# Fitting a minibinder to an efflux RND transporter permease subunit

An exposed beta strand offers backbone hydrogen bonds, but a partner must also suit the side chains around it. On this target, an efflux RND transporter permease subunit from Gammaproteobacteria, those include glutamates, an arginine, a tyrosine and small polar groups. The problem is to cover that mixed surface while compensating for the water it loses.

Target sequence: YQTIAQPTVTIDATYPGASAETVENTVTQIIEQQMNGLDGLRYISSNSAGNGQASIQLNFELGVDPDIAQVLVQNKLQSATALLPEDVQRQGVTVY

Starting minibinder, 73 residues: SFARSFRELSRAARERIERYGRGASRNRILLMGPRGPEVVVEFEIPPDEEDLDALLEEVVERIRRRLEELERR

Predicted starting complex, target first:
């Protein structure tokens, strides 16, 4: 049998034309900073790619309701959205 | 706590390298501690990296050393 996996919430964003370094500095780190203080958040892993894509995975403690975790992340992300480059905002930021 | 964190973050690093090892990327792993977020490791996957196993070994060792530092605080 398998252990129940920890709840995760993933944030995907795209900065068209940006380098991996630019994505990391202007998108990924900004989002990471805004996630500080989420109840039950254990660790964050993130990837910033040269094709302009950012992927941020938030890993929560066991026992956190995954639907609640997603709502909490979406609420925090609203605060982060205005800090992101306009091109990123225009592309849209996905939470799943 | 050290053992759990080391296993979780090492697995996260492996997953990132396996998922994104085909292209250039920059990767970060943060541990949310009682004093706020702590950067455990930052690493790049070069666009033409051919030895992903060597990269992973390096990243895992950096995770271990960083977690040891955080435990001393």
């Amino acid at each position: 049998y398998q252990t129940i996996a920890q709840p995760t919430v993933t944030i995907d964003a795209t900065y068209p034309g940006a380098s991996a370094e630019t994505v990391e500095n202007t998108v990924t780190q900004i989002i990471e900073q805004q996630m500080n203080g989420l109840d039950g958040l254990r660790y964050i892993s993130s990837n910033s790619a040269g094709n302009g894509q950012a992927s941020i995975q938030l890993n929560f403690e066991l026992g956190v309701d995954p639907d609640i975790a997603q709502v909490l992340v979406q609420n925090k992300l609203q605060s982060a959205t205005a800090l992101l480059p306009e091109d990123v905002q225009r592309q849209g930021v996905t939470v799943y | 706590s050290f053992a759990r964190s080391f296993r979780e973050l090492s697995r996260a690093a492996r997953e990132r390298i396996e998922r994104y090892g085909r292209g250039a990327s920059r990767n970060r792993i943060l541990l949310m501690g009682p004093r706020g977020p702590e950067v455990v490791v930052e690493f790049e996957i070069p666009p033409d990296e051919e030895d992903l196993d060597a990269l992973l070994e390096e990243v895992v060792e950096r995770i271990r050393r960083r977690l040891e530092e955080l435990e001393r605080r």

All structures and binding outcomes here were computed, and none was measured. Each step applied its swaps to the running best, initially the starting design. Target residues are labelled as such, and all others belong to the binder.

## Step 1: A24V+R28P

A24V+R28P was predicted to bind far worse. In the binder's first strand, R28 had lain against target E24, Q29 and E32, forming a salt bridge with the last. Proline kept a backbone hydrogen bond to target S46 but lost those contacts, which probably outweighed the new backbone bond from loop residue V24 to target G50.

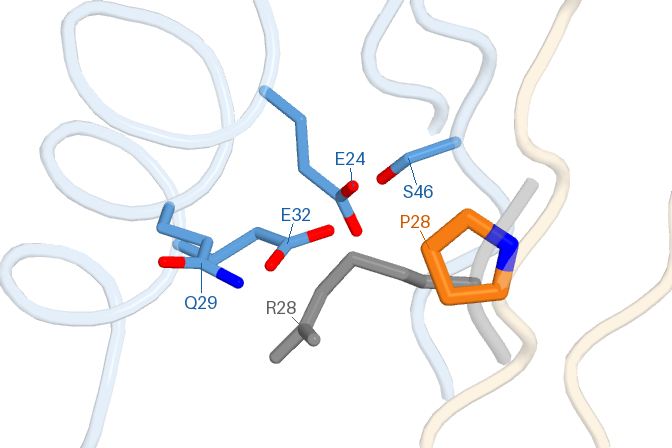
R28P near target E24, Q29, E32 and S46, with the old side chain gray, the new one orange and target residues blue. Here and below, any dashes link polar atoms that lie close in one sampled model; the text counts only contacts that most of the models share.

## Step 2: E8V+S25T+L30N

Predicted binding was also far worse with E8V+S25T+L30N. In the first helix, V8 could not reproduce glutamate's bonds to target Q6 and R42. On the strand, T25 lost a hydrogen bond to target N47, and N30 lost leucine's contact with target E32. Any of these could have contributed.

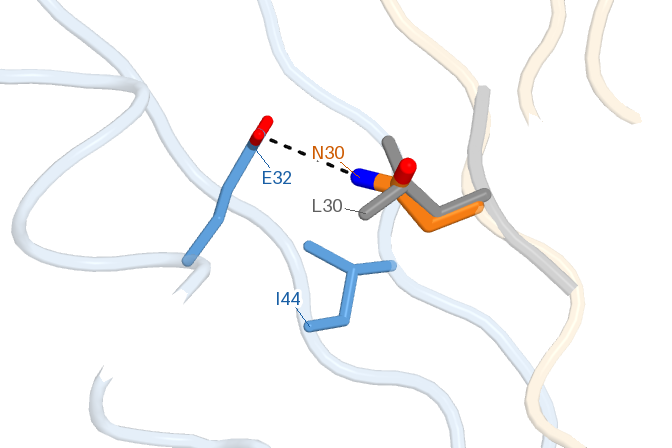
L30N beside target E32 and I44.

## Step 3: E8Y+L9V

The helix pair E8Y+L9V was predicted to bind worse. Both new side chains still touched target Y43, but the salt bridges from E8 to target R42 and from R4 to target E61 disappeared, perhaps without adequate replacement.

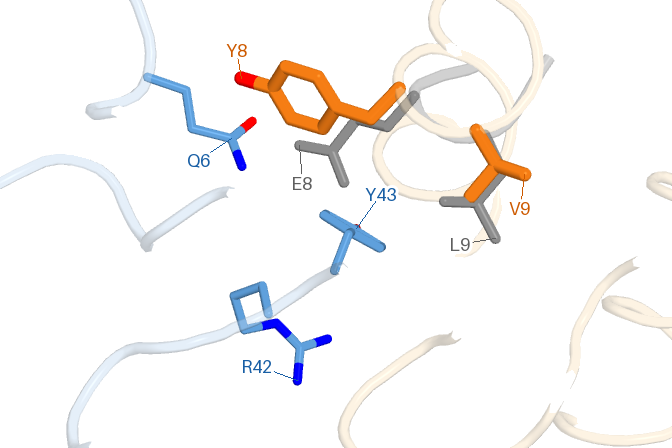
E8Y+L9V with target Q6, R42 and Y43.

## Step 4: E8S+R28Y+M32Y

With E8S+R28Y+M32Y, the design was predicted to bind far worse. Y28 hydrogen-bonded to target E24 but, being neutral, could not keep the salt bridge to target E32. S8 only grazed target Y43, while Y32 added a bond to the backbone of target E32. Losing arginine's charge was one plausible cost.

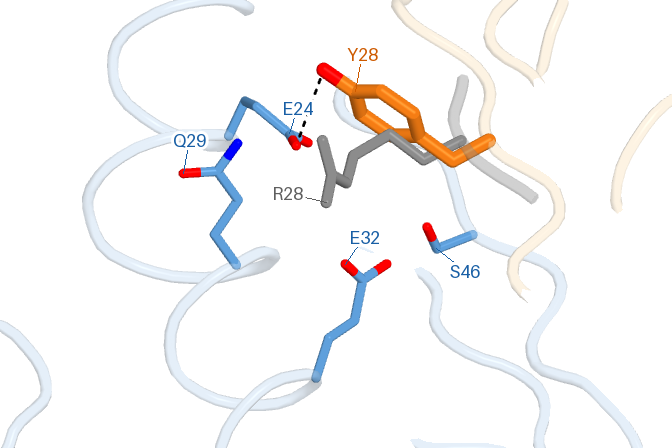
R28Y facing target E24, Q29, E32 and S46.

## Step 5: A12Y+R28L+P37H

A12Y+R28L+P37H gave much worse predicted binding. L28 retained only its backbone bond to target S46, and H37, in the second strand, largely lost contact with target N36. New contacts from helix residue Y12 to target S45 and Q57 apparently could not compensate.

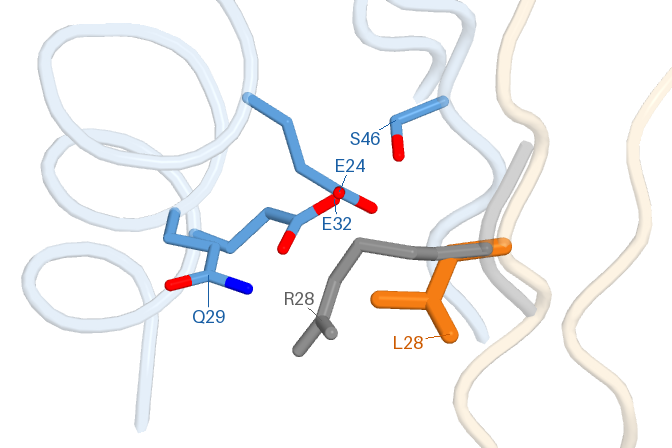
R28L with target E24, Q29, E32 and S46.

## Step 6: L9V+Y20F+L31P

The L9V+Y20F+L31P variant was predicted to bind far worse. On the helix, F20 lacked the hydroxyl that had bonded to target S55, and V9 no longer reached target Y43. P31 changed few contacts, although proline may have strained the strand.

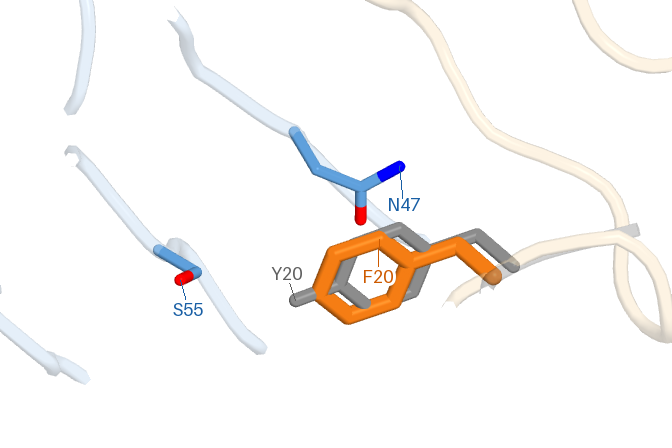
Y20F beside target N47 and S55.

## Step 7: L30N+L31H

L30N+L31H made predicted binding far worse. N30 kept its backbone bond to target I44, but both it and R28 stopped packing against target E32. Position 31 stayed peripheral, suggesting that the cost lay in removing leucine's nonpolar bulk at 30.

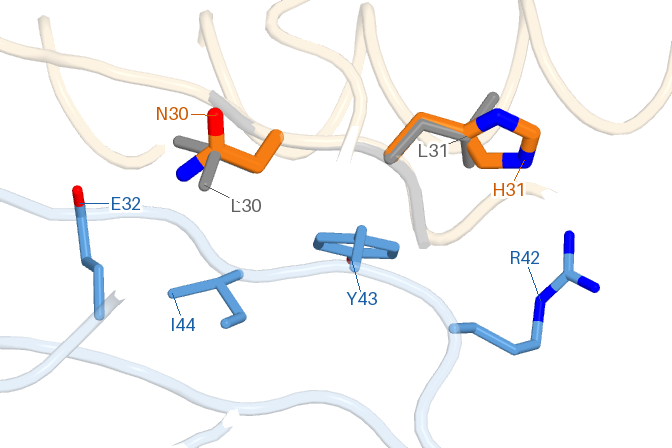
L30N+L31H near target E32, R42, Y43 and I44.

## Step 8: R16E+A24V

R16E+A24V was predicted to bind about as well as the running best and was not kept. Despite its reversed charge, helix residue 16 still hydrogen-bonded to target S45, and V24 again bonded to target G50. A positive charge at 16 therefore seemed dispensable.

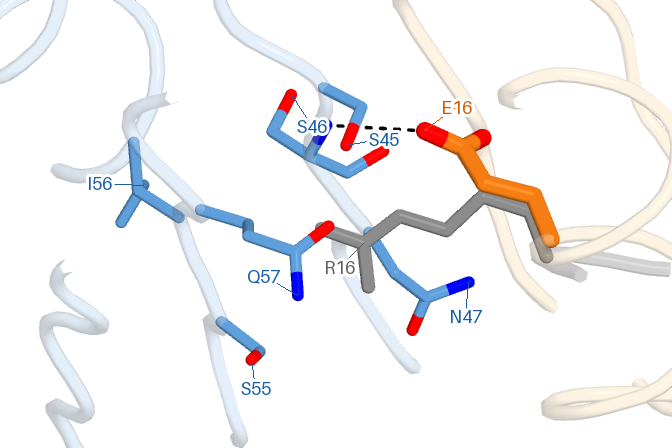
R16E among target S45, S46, N47, S55 and Q57.

## Step 9: R26V+L30H

For R26V+L30H, the prediction was far worse binding. V26 preserved the strand's backbone bond to target S48 but lost contact with target E21 and the salt bridge to target E24. H30 gained a hydrogen bond to target E32, and R28 a bridge to target E24, apparently too little in exchange.

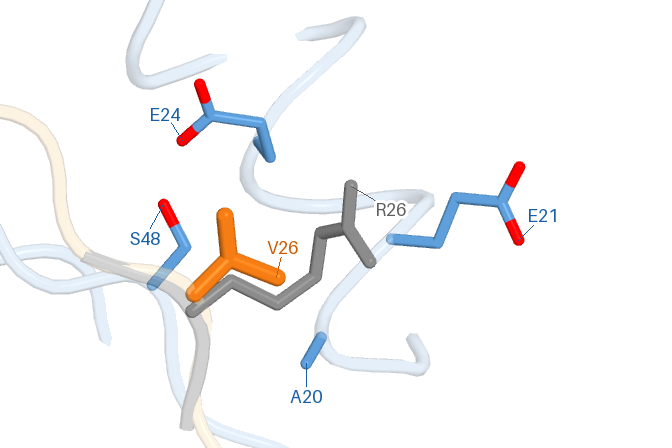
R26V with target A20, E21, E24 and S48.

## Step 10: S5Y+E8S+R16Q

S5Y+E8S+R16Q was predicted to bind better and became the running best. S8 traded the salt bridge to target R42 for a hydrogen bond, while position 5 lost its bond to that residue. Q16 rested against target S45 and bonded to the backbone of target S46. A neutral side chain may suit that uncharged patch, but the contacts did not clearly explain the gain.

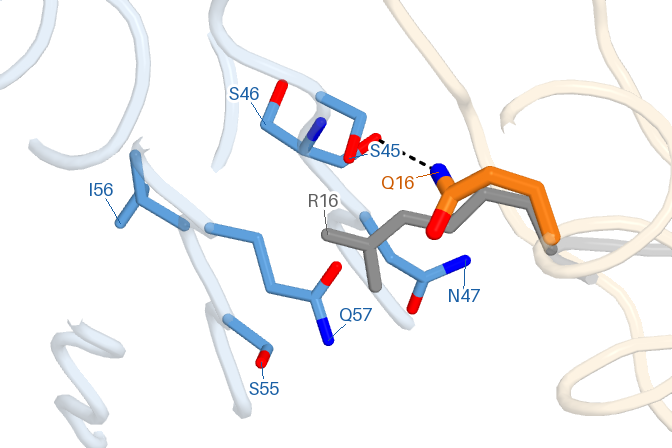
R16Q among target S45, S46, N47, S55 and Q57.

## Step 11: Y5S+Q16L

With Y5S+Q16L, predicted binding was better again, and both swaps were carried forward. Position 5 returned to serine, and R4 settled against target R42. L16 made no hydrogen bond and only brushed target S45, S46 and N47. Leucine may have stabilized the helix or avoided the cost of dehydrating a polar group, though neither swap was tested alone.

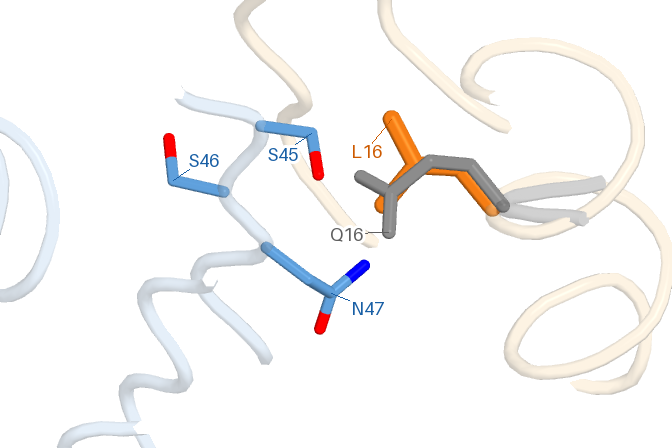
Q16L beside target S45, S46 and N47.

## Step 12: R26E+R28E

The double charge reversal R26E+R28E was predicted to bind far worse, and the binder could not be placed reliably. The arginines had paired with target E24 and E32, so glutamates would presumably be repelled there.

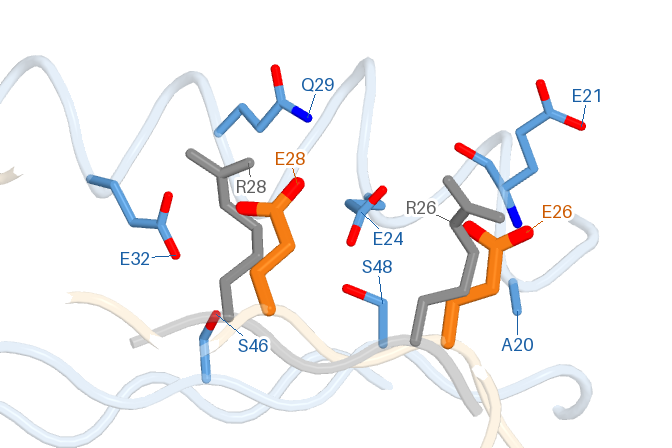
R26E+R28E laid onto the earlier design's pose, near target E21, E24, Q29 and E32.

## Step 13: L16N+N27K+I29V

L16N+N27K+I29V led to far worse predicted binding. N16 gained hydrogen bonds to target S45 and S46, K27 kept the bond to target N47, and V29 remained marginal to the interface. These contacts left the decline unexplained.

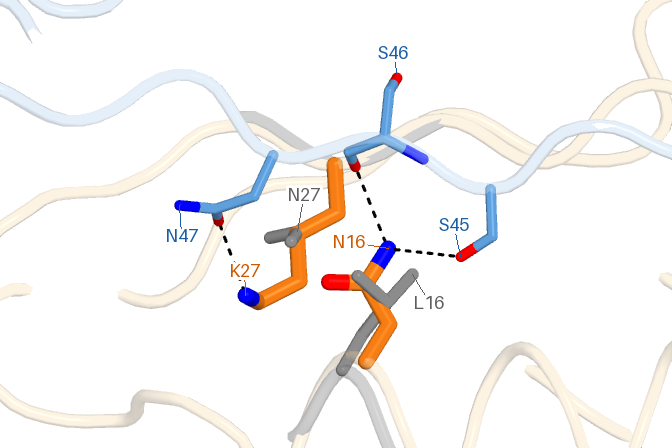
L16N+N27K with target S45, S46 and N47.

## Step 14: E15S+L31Q

E15S+L31Q left predicted binding essentially unchanged and was not retained. E15 had only skimmed target Q57, and either residue at 31 made scant contact with target R42 and Y43, consistent with minor roles at the interface.

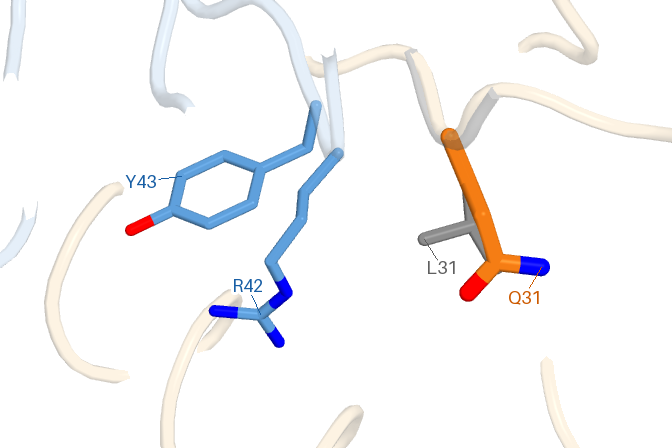
L31Q near target R42 and Y43.

## Step 15: R4H+E15G+L31Y

The R4H+E15G+L31Y design was predicted to bind worse. H4 hydrogen-bonded to target R42 but gave up arginine's salt bridge to target E61. Flexible glycine may also have destabilized the helix, while Y31 added no substantial contact.

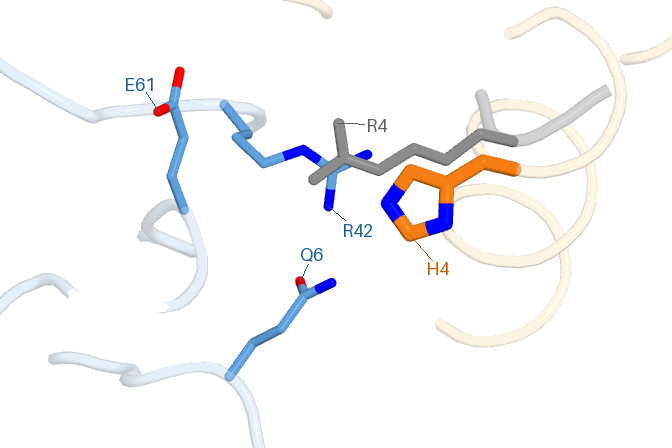
R4H with target Q6, R42 and E61.

## Step 16: S8I+L30R+G36N

Predicted binding became far worse with S8I+L30R+G36N. I8 touched target R42 without serine's hydrogen bond, and loop position 36 stayed peripheral. R30 lost leucine's packing against target E32 and formed no salt bridge, a reminder that nearby opposite charges need not pair.

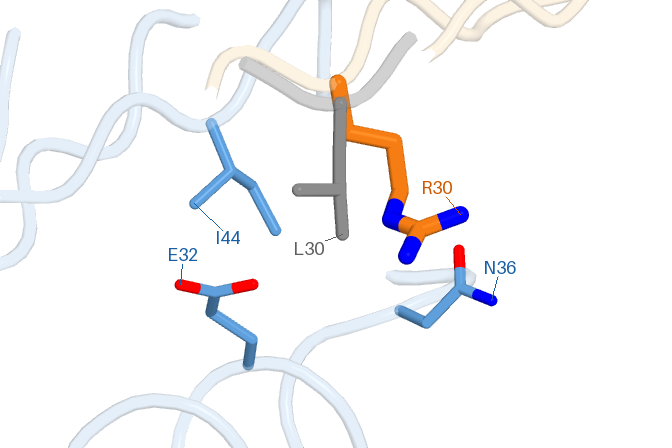
L30R near target E32, N36 and I44.

## Step 17: N27H+L31V

N27H+L31V was predicted to bind worse. H27 kept the hydrogen bond to target N47 and added packing against it, while V31 remained at the fringe. The contacts offered no clear cause.

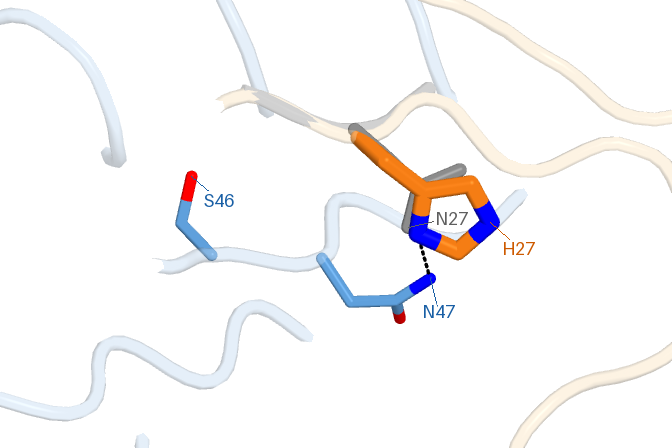
N27H beside target S46 and N47.

## Step 18: Y20A+L30Y

Y20A+L30Y also gave worse predicted binding. Alanine removed the ring that had covered target N47 and the hydroxyl bonded to target S55, a plausible cost. Y30 preserved leucine's contacts, although neighbouring R28 lost its contact with target Q29.

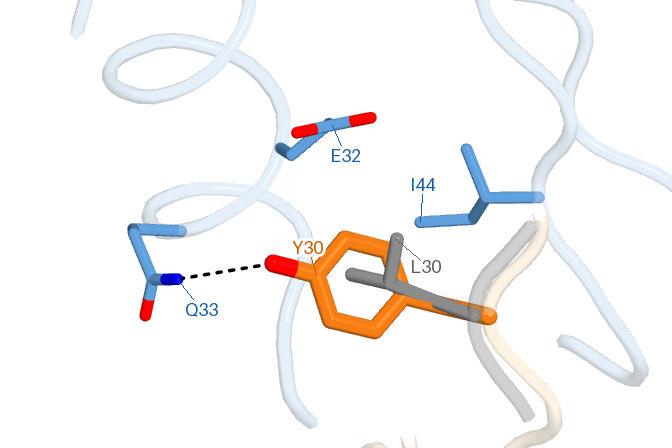
L30Y with target E32, Q33 and I44.

## Step 19: A12I+R26K+R28Y

With A12I+R26K+R28Y, the binder was predicted to bind worse. Backbone pairing survived, but the salt bridges to target E24 and E32 did not, even though K26 remained positive. Added packing, including I12 against target Y43, may have softened the loss.

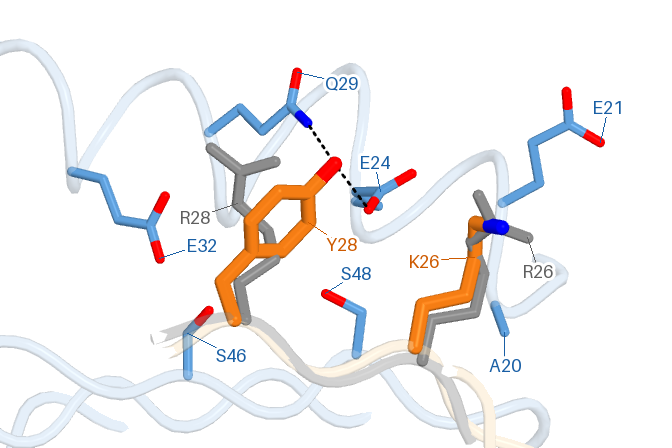
R26K+R28Y facing target A20, E21, E24, Q29 and E32.

## The final design: E8S+R16L

The best design overall came from step 11. It differed from the start only by E8S+R16L, yet was predicted to bind far better, with a confidently modelled interface.

Final sequence: SFARSFRSLSRAARELIERYGRGASRNRILLMGPRGPEVVVEFEIPPDEEDLDALLEEVVERIRRRLEELERR

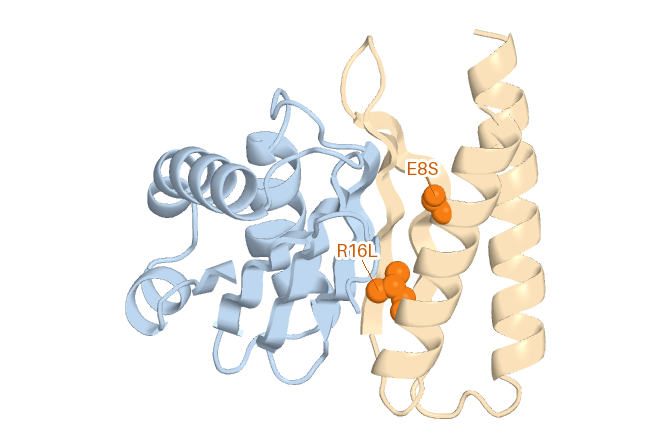
The final complex, with the target pale blue, the binder pale orange and the side chains changed by E8S+R16L as orange spheres.

## What this target wants from a binder

The predictions favor a binder strand whose positions 26, 28, 30 and 32 pair through the backbone with target S48, S46, I44 and R42. Its preferred side chains are arginines at 26 and 28, reaching target E24 and E32, and leucine at 30. The best design also kept M32 against target L41 and I44, with S25 and N27 bonded to target N47.

On the helix, they favor small, polar S8 near target R42 together with L16, while retaining R4 for target E61 and Y20 for target N47 and S55. They argue against acidic or neutral replacements for the strand arginines, polar residues at 30, bulky or nonpolar residues at 8, and proline within the pairing strand. Because the swaps came in groups, each single-position preference remains an inference.